# Reading a nanobody interface on an ABM domain

The target was an ABM domain-containing protein from Terriglobales, possibly a single domain of a longer chain. Its site combined a helical surface rich in glutamine with neighbouring strands that were largely hydrophobic.

Target sequence: MFVLHVELKVKTGLQQALENTYREVFVPAISPQPGFQSANLLRPVEDGADYRLTLVFDNQSLQQAWVATDVHQQVWPQVESQCVGFSAIGYNTV

Starting nanobody (VHH): QVQLVESGGGLVQAGGSLRLSCAASGSTSGIYRRGWYRQAPGKQRELVAAIDSDGSLEYADSVKGRFTLSRDNAKNTVYLQMNSLKPEDTAVYYCNVISFLSYWGQGTQVTVSS

Predicted complex (target, then binder):
């Protein structure tokens, strides 16, 4: 499987808004996508640390197809606008 | 990871031309699609033009024949040449690149007066 880890540097005071956007907008958009397996948004235990979004797809090609969809291009900016920055690393399961 | 710098927006009369540019920096080696979207007030953000890494081009029907997307891979830059502008082209134009995620510029205003 292909696993994407996204580190989210959330704007001060927008943590709850990010969690709401994830549940209400992002999850409904990604859930029906071909090859989608799971998503988890991880809230840091330590105050001031970054959030982490973990996404699992059957393979990288299906994850790339998701990012190119009109749906992704509509919903991702809503997540991005709540962050000062983000970064991503891809993994394959062994 | 990826930073985008847009330029070239502004106010222009109908029938005029503008050229937008977007330079990418940072971790650019994984980018496989670049382009422009636009958003008019009260509307969803819509694709204007995009180019894939293999050179395949996509244009919105409303801009075909008037807009031309080009790229300079050495500069990590894409250009949108907008000709024969109409008032309905008025929007904020956003540079977009796609890698593991979608990255967006801050947007540049294009206003076409009648």
């Amino acid at each position: 499987m292909f696993v994407l880890h996204v580190e989210l540097k959330v704007k001060t005071g927008l943590q709850q808004a990010l969690e709401n956007t994830y549940r209400e907008v992002f999850v409904p958009a990604i859930s029906p996508q071909p090859g989608f397996q799971s998503a988890n948004l991880l809230r840091p235990v330590e105050d001031g640390a970054d959030y982490r979004l973990t996404l699992v797809f059957d393979n990288q090609s299906l994850q790339q197809a998701w990012v190119a969809t009109d749906v992704h291009q509509q919903v991702w900016p809503q997540v991005e606008s709540q962050c000062v920055g983000f970064s991503a690393i891809g993994y394959n399961t062994v | 990871q990826v930073q985008l710098v847009e330029s070239g927006g502004g106010l222009v009369q109908a029938g005029g031309s503008l050229r937008l540019s977007c330079a990418a920096s940072g971790s650019t080696s994984g980018i496989y699609r670049r382009g422009w979207y636009r958003q008019a007030p009260g509307k969803q953000r819509e694709l204007v033009a995009a180019i894939d890494s293999d050179g395949s081009l996509e244009y919105a029907d409303s801009v075909k024949g008037r807009f031309t997307l080009s790229r300079d891979n050495a500069k990590n830059t894409v250009y949108l040449q907008m000709n024969s502008l109409k008032p309905e082209d008025t929007a904020v134009y956003y540079c977009n690149v796609i890698s593991f995620l979608s990255y967006w510029g801050q947007g540049t205003q294009v206003t076409v007066s009648s």

Residues are numbered sequentially along each chain, not by an antibody scheme. All structures and binding outcomes here were computed predictions, not measurements.

The binder's CDR3 supplied most of the starting interface, with help from CDR1 and the framework. Each candidate was compared with its parent, the best design up to that point.

## 1. L101I

By the model's reckoning, L101I made a weaker binder than the parent. In CDR3, Leu101 had nestled against the target's Val6, Trp76, Phe86 and Ala88. Isoleucine lost Ala88, and the hydrogen bond from framework Tyr37 to target Gln73 also went. Branching nearer the backbone probably suited this pocket less well.

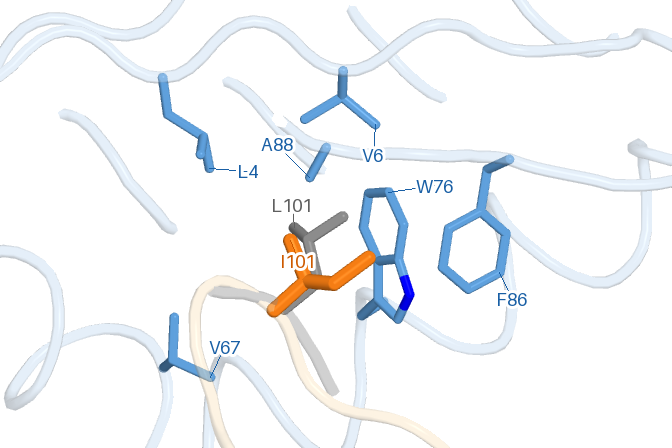
L101I beside target Val6, Trp76, Phe86 and Ala88, with the old side chain gray, the new one orange and target residues blue. In every panel, a dashed line is a polar contact in that particular model; some don't hold up in repeat predictions, and the text doesn't count them.

## 2. N96E, I98Y, F100Y

The short version for N96E, I98Y and F100Y: likely worse binding. Both new CDR3 tyrosines kept their predecessors' contacts, but Glu96 lost asparagine's hydrogen bond to target Gln73, as did the binder's Ser102. That polar loss may have mattered, though no mutation was tested alone.

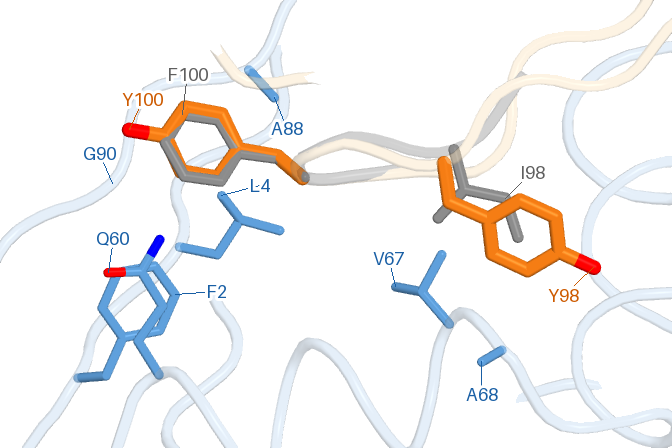
F100Y and I98Y near target Phe2, Leu4, Val67 and Ala68.

## 3. F100L

Once F100L was introduced, the predicted interaction persisted at about the same strength. Phe100 had covered target Phe2, Leu4, Ala88, Ile89 and Gly90. Leucine gave up Phe2 and Gly90 but held the rest, along with the backbone hydrogen bond to target Gln63, so an aromatic ring seemed dispensable.

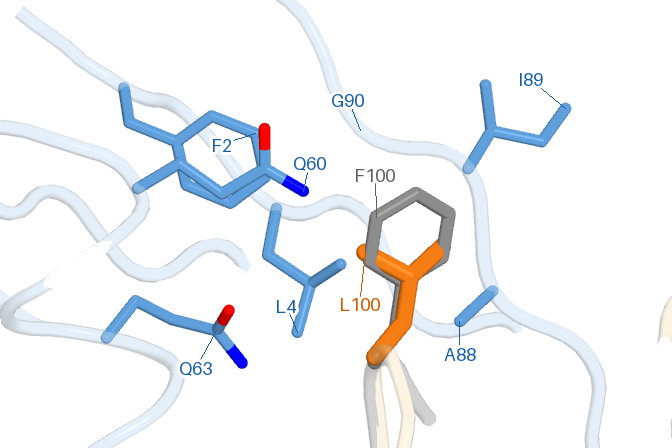
F100L near target Phe2, Leu4, Ala88, Ile89 and Gly90.

## 4. Y32D, S102G, Y103D

Carrying Y32D, S102G and Y103D, the modelled complex appeared far less stable than the parent's. The binder's Tyr32 had engaged target Gln64, Ser102 had hydrogen-bonded to Gln73 and Trp76, and Tyr103 had rested on Phe86. The candidate could not be placed reliably, leaving the responsible change unknown.

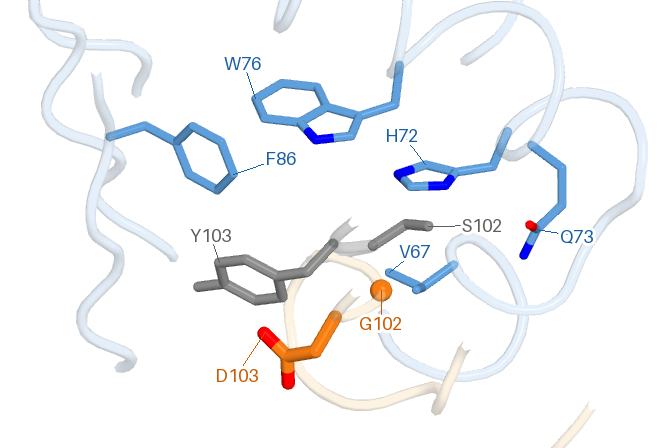
S102G and Y103D near target Gln73, Trp76 and Phe86.

## 5. R34M, L101A, S102R

With R34M, L101A and S102R made, binding was likely to be poorer. Position 34 in CDR1 had no steady contact either way. Ala101 retained only target Phe86, while Arg102 hydrogen-bonded to Gln73 and the backbone of Val67 and Ala68. Those bonds perhaps could not repay an emptied pocket and the binder's Tyr37 leaving Gln73.

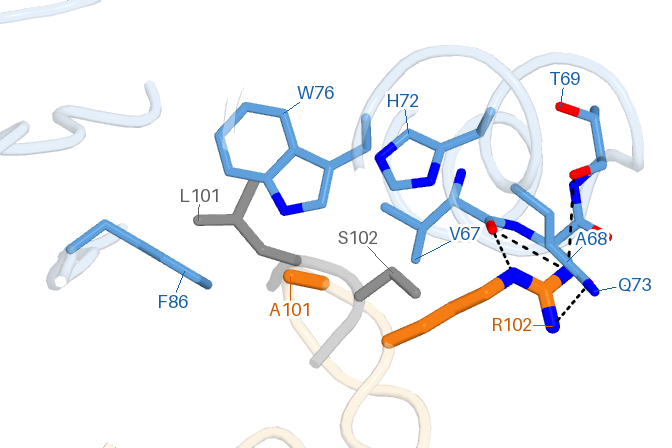
S102R and L101A near target Val67, Ala68, Gln73 and Phe86.

## 6. L101I, S102I, Y103R

The model judged the L101I, S102I and Y103R candidate a far weaker binder and found no dependable pose. These neighbouring mutations reshaped the pocket residue, removed a hydrogen-bonding hydroxyl and put a charge where tyrosine had met target Phe86. Any of these could have contributed.

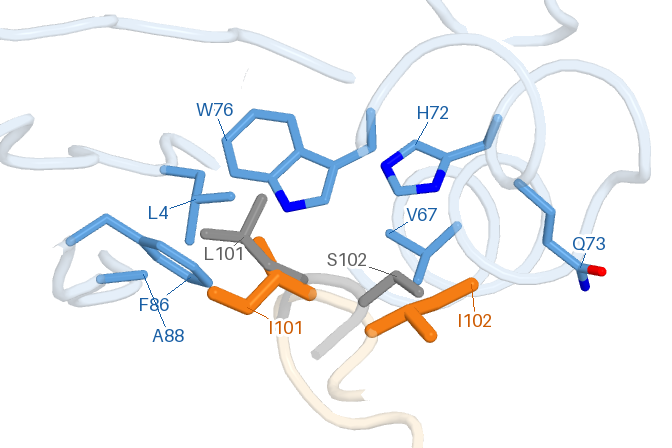
L101I and S102I near target Gln73, Trp76 and Phe86.

## 7. Y103F

For Y103F, the short version was likely worse binding. Phenylalanine lay against target Phe86 just as tyrosine had, so the contacts did not explain the cost of removing the hydroxyl.

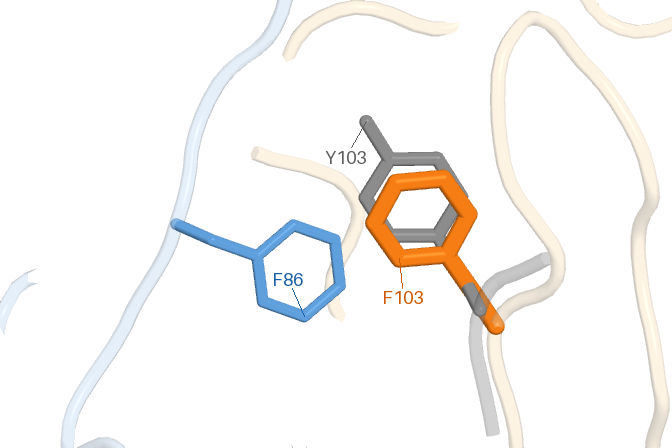
Y103F beside target Phe86.

## 8. Y32F

Once Y32F was introduced, the predicted interaction strengthened. This CDR1 ring still lay against target Gln64 but no longer hydrogen-bonded to its backbone. Perhaps that bond had not repaid the cost of stripping water from the hydroxyl. This candidate became the parent.

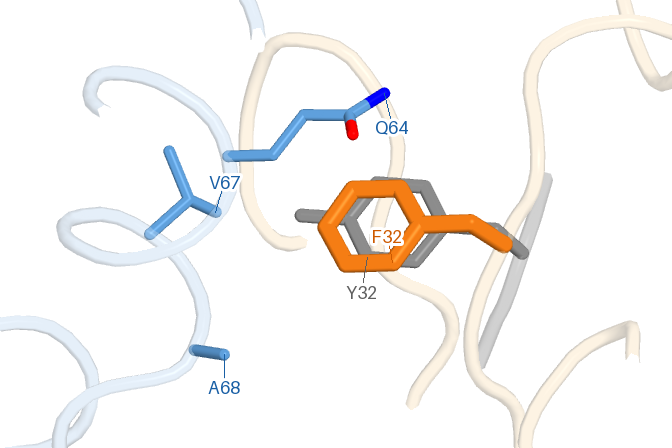
Y32F near target Gln64, Val67 and Ala68.

## 9. S99D, F100I, S102N

With S99D, F100I and S102N, the modelled complex appeared far less stable. In CDR3, Ser99 had only grazed target Val67, whereas Phe100 had covered the strands and Ser102 had bonded to the helical surface. No trustworthy arrangement emerged to separate their effects.

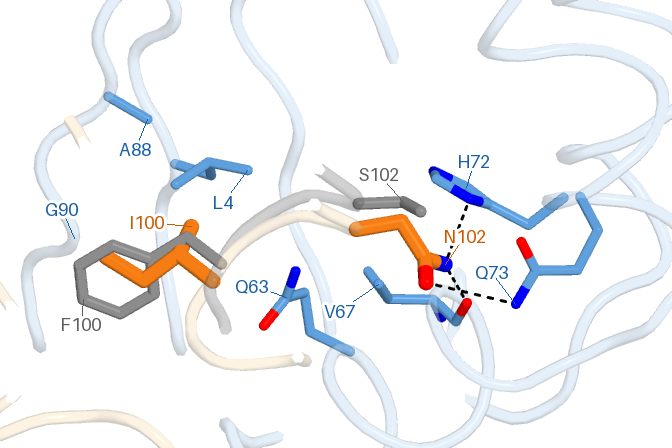
F100I and S102N near target Leu4, Gln63, Gln73 and Ala88.

## 10. F32L, F100T, L101I

If F32L, F100T and L101I were made, binding was likely to be much poorer. The binder lost its rings against target Gln64 and the strands, and its pocket leucine changed shape. Reduced hydrophobic coverage was a plausible cause, but the pose was too uncertain to tell.

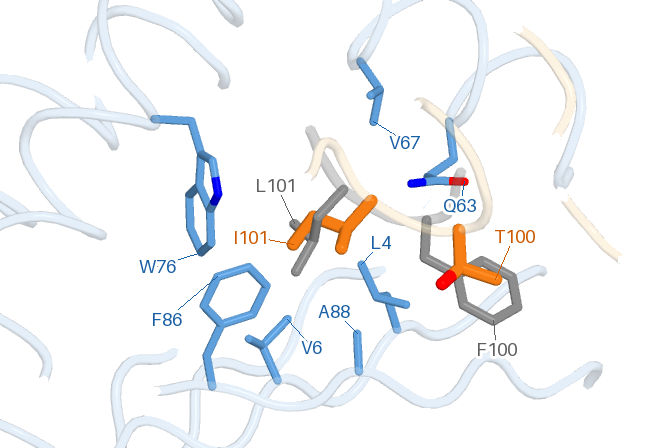
L101I and F100T near target Leu4, Val6, Trp76 and Ala88.

## 11. L101Y

By the model's reckoning, L101Y alone made a far weaker binder, with no reliable placement. In this parent, Leu101 had touched target Leu4, Val6, Trp76, Phe86 and Ala88. Tyrosine was probably too long and polar for that hydrophobic hollow.

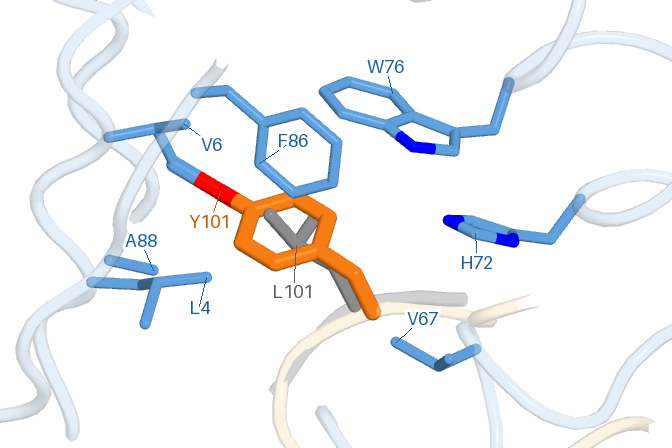
L101Y near target Leu4, Val6, Trp76 and Phe86.

## 12. G30N, S53N, I98L

The short version for G30N, S53N and I98L: likely much better binding. Asn30 in CDR1 newly brushed target Gln60, position 53 in CDR2 still made no steady contact, and Leu98 kept isoleucine's hold on Val67 and Ala68. The binder's Phe32 now reached Val67 too, although Leu101 lost Ala88 and framework Trp104 lost Pro77.

A closer fit on the helix was possible, but these small shifts did not clearly explain so large a gain, and no single mutation could be credited. All three were carried forward in the new parent.

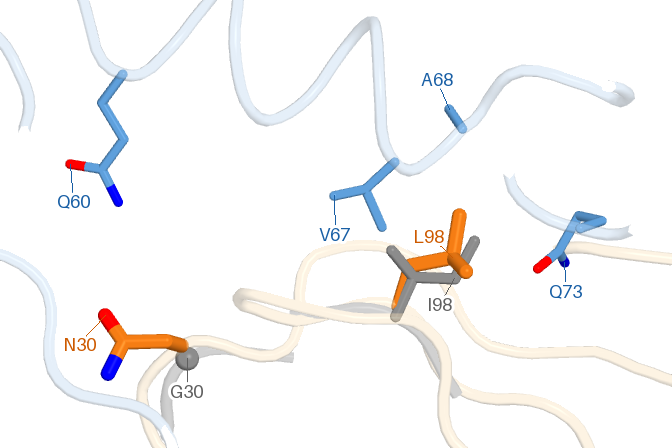
I98L and G30N near target Gln60, Val67 and Ala68.

## 13. L101F

Once L101F was introduced, the predicted interaction weakened. Phenylalanine kept target Val6, Trp76 and Phe86 and added Ala88, but the binder's Asn96 lost its hydrogen bond to Gln73. The larger ring may have nudged the loop out of position.

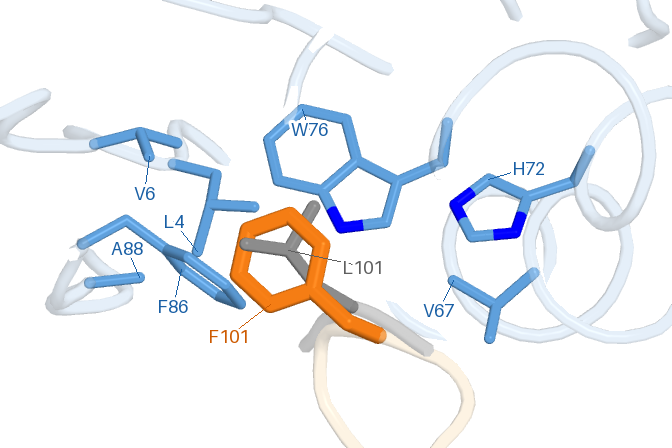
L101F near target Val6, Trp76, Phe86 and Ala88.

## 14. F32L, S102G, Y103F

Carrying F32L, S102G and Y103F, the modelled complex appeared much less stable, and its geometry was uncertain. The ring against target Gln64 and Val67 was gone, as was the serine side chain beside Gln73. Y103F had been unfavourable alone in an earlier parent, but its share here was unknown.

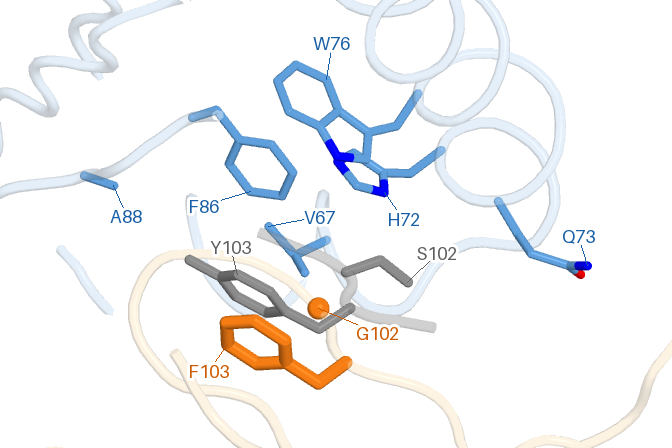
S102G and Y103F near target Gln73, Trp76 and Phe86.

## 15. F100H, L101I, S102E

With F100H, L101I and S102E made, binding was likely to be far poorer. A polar ring replaced the phenylalanine over target Phe2 and Leu4, the pocket leucine was reshaped, and a charge replaced the serine beside Gln73. Without a credible pose, these causes could not be separated.

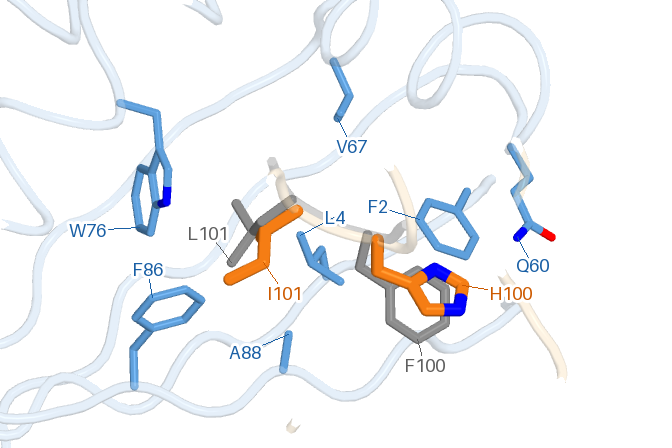
F100H and L101I, superimposed on the parent's pose, near target Phe2, Leu4, Trp76 and Phe86.

## 16. F100I

The model rated the F100I candidate a far weaker binder. Isoleucine kept target Leu4 and the backbone bond to Gln63 but lost Phe2, Ala88, Ile89 and Gly90. Its isomer leucine had reached Ala88 and Ile89 in the starting design, suggesting that shape mattered as well as hydrophobicity.

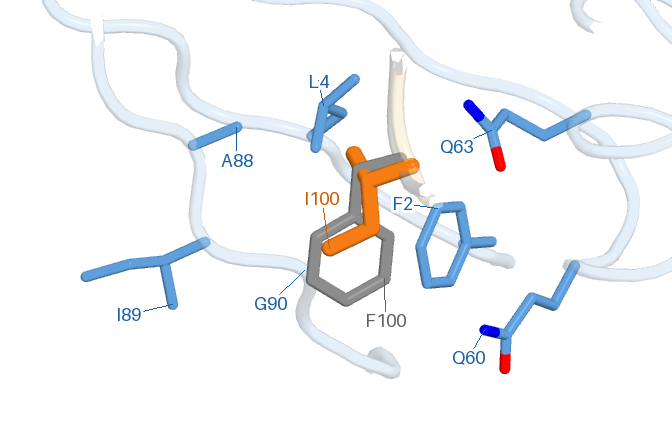
F100I near target Leu4, Gln63, Ala88 and Ile89.

## 17. F100V

In short, F100V meant likely much worse binding. Valine also retained only target Leu4 and the Gln63 bond, and the binder's Trp104 slipped off Gln73. Like isoleucine, valine branches at the beta carbon and apparently could not span the strand surface.

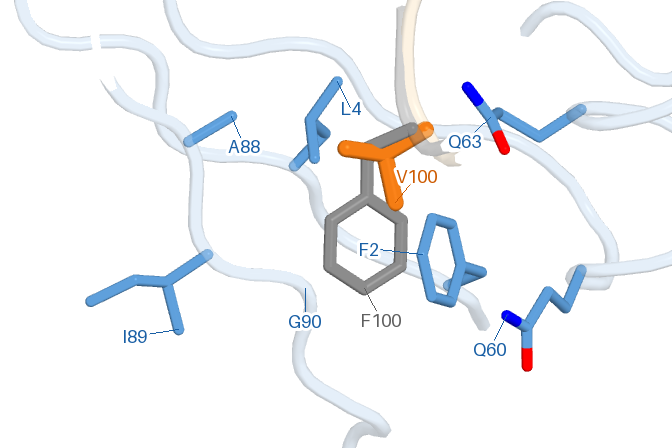
F100V near target Leu4, Gln63, Ala88 and Ile89.

## 18. F32R

Once F32R was introduced, the predicted interaction weakened sharply. Arginine kept target Gln64 but lost Val67. The binder's Phe100 left Ala88, Ile89 and Gly90, while framework Arg45 gained Gln74 and Pro77. The charged side chain may have tilted the nanobody off that strand.

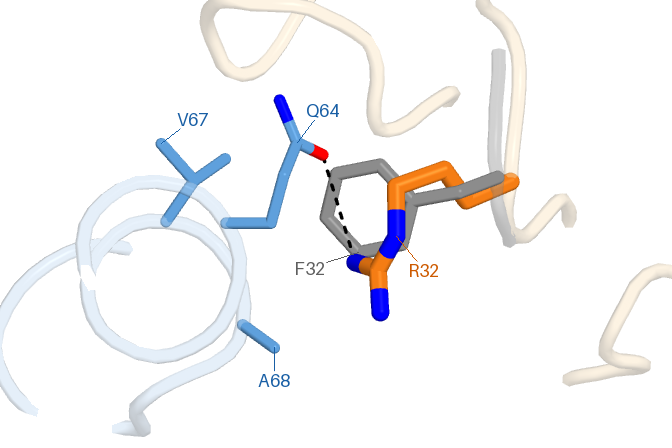
F32R near target Gln64, Val67 and Ala68.

## 19. S102F

Carrying S102F, the modelled complex appeared less stable than the parent's. Phenylalanine leaned on target Gln73, but serine's hydrogen bonds to Gln73 and Trp76 disappeared, along with the bond from the binder's Asn96 to Gln73. Bulk here probably disrupted the polar network.

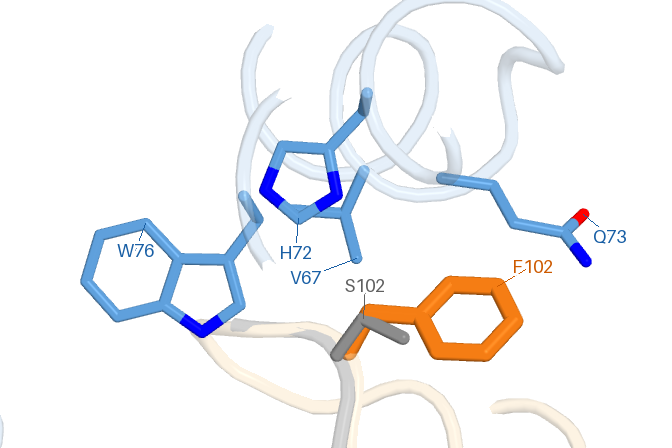
S102F near target Val67, His72, Gln73 and Trp76.

## What this target wants

The best design was candidate 12, combining Y32F with G30N, S53N and I98L. It was predicted to bind far better than the starting nanobody, with a confidently modelled interface.

Final sequence: QVQLVESGGGLVQAGGSLRLSCAASGSTSNIFRRGWYRQAPGKQRELVAAIDNDGSLEYADSVKGRFTLSRDNAKNTVYLQMNSLKPEDTAVYYCNVLSFLSYWGQGTQVTVSS

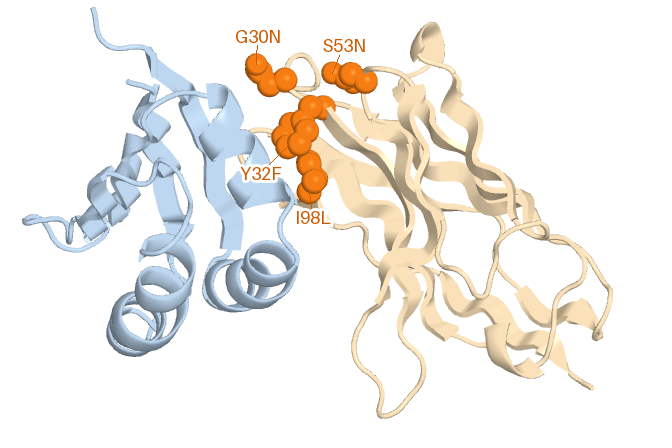
The final complex, with the target pale blue, the binder pale orange and side chains differing from the start as orange spheres.

Against the target's strands, the predictions favored a binder residue at position 100 that reached Ala88 and Ile89: phenylalanine, or leucine in the starting design. At 101 they favored leucine, tucked against target Val6, Trp76 and Phe86, and at 103 tyrosine beside Phe86.

On the helices, they favored the binder's Phe32 against target Gln64 and Val67. Leu98, over Val67 and Ala68, was supported only in combination with Asn30 and Asn53. The binder's Tyr37, Asn96 and Ser102 supplied hydrogen bonds to target Gln73, which several predicted weaker candidates disturbed.

The predictions argued against isoleucine or valine at binder position 100, isoleucine or aromatic rings at 101, arginine at 32, and phenylalanine at 102 or 103. Overall, they favored closely fitting hydrophobic side chains beside an intact polar network around target Gln73.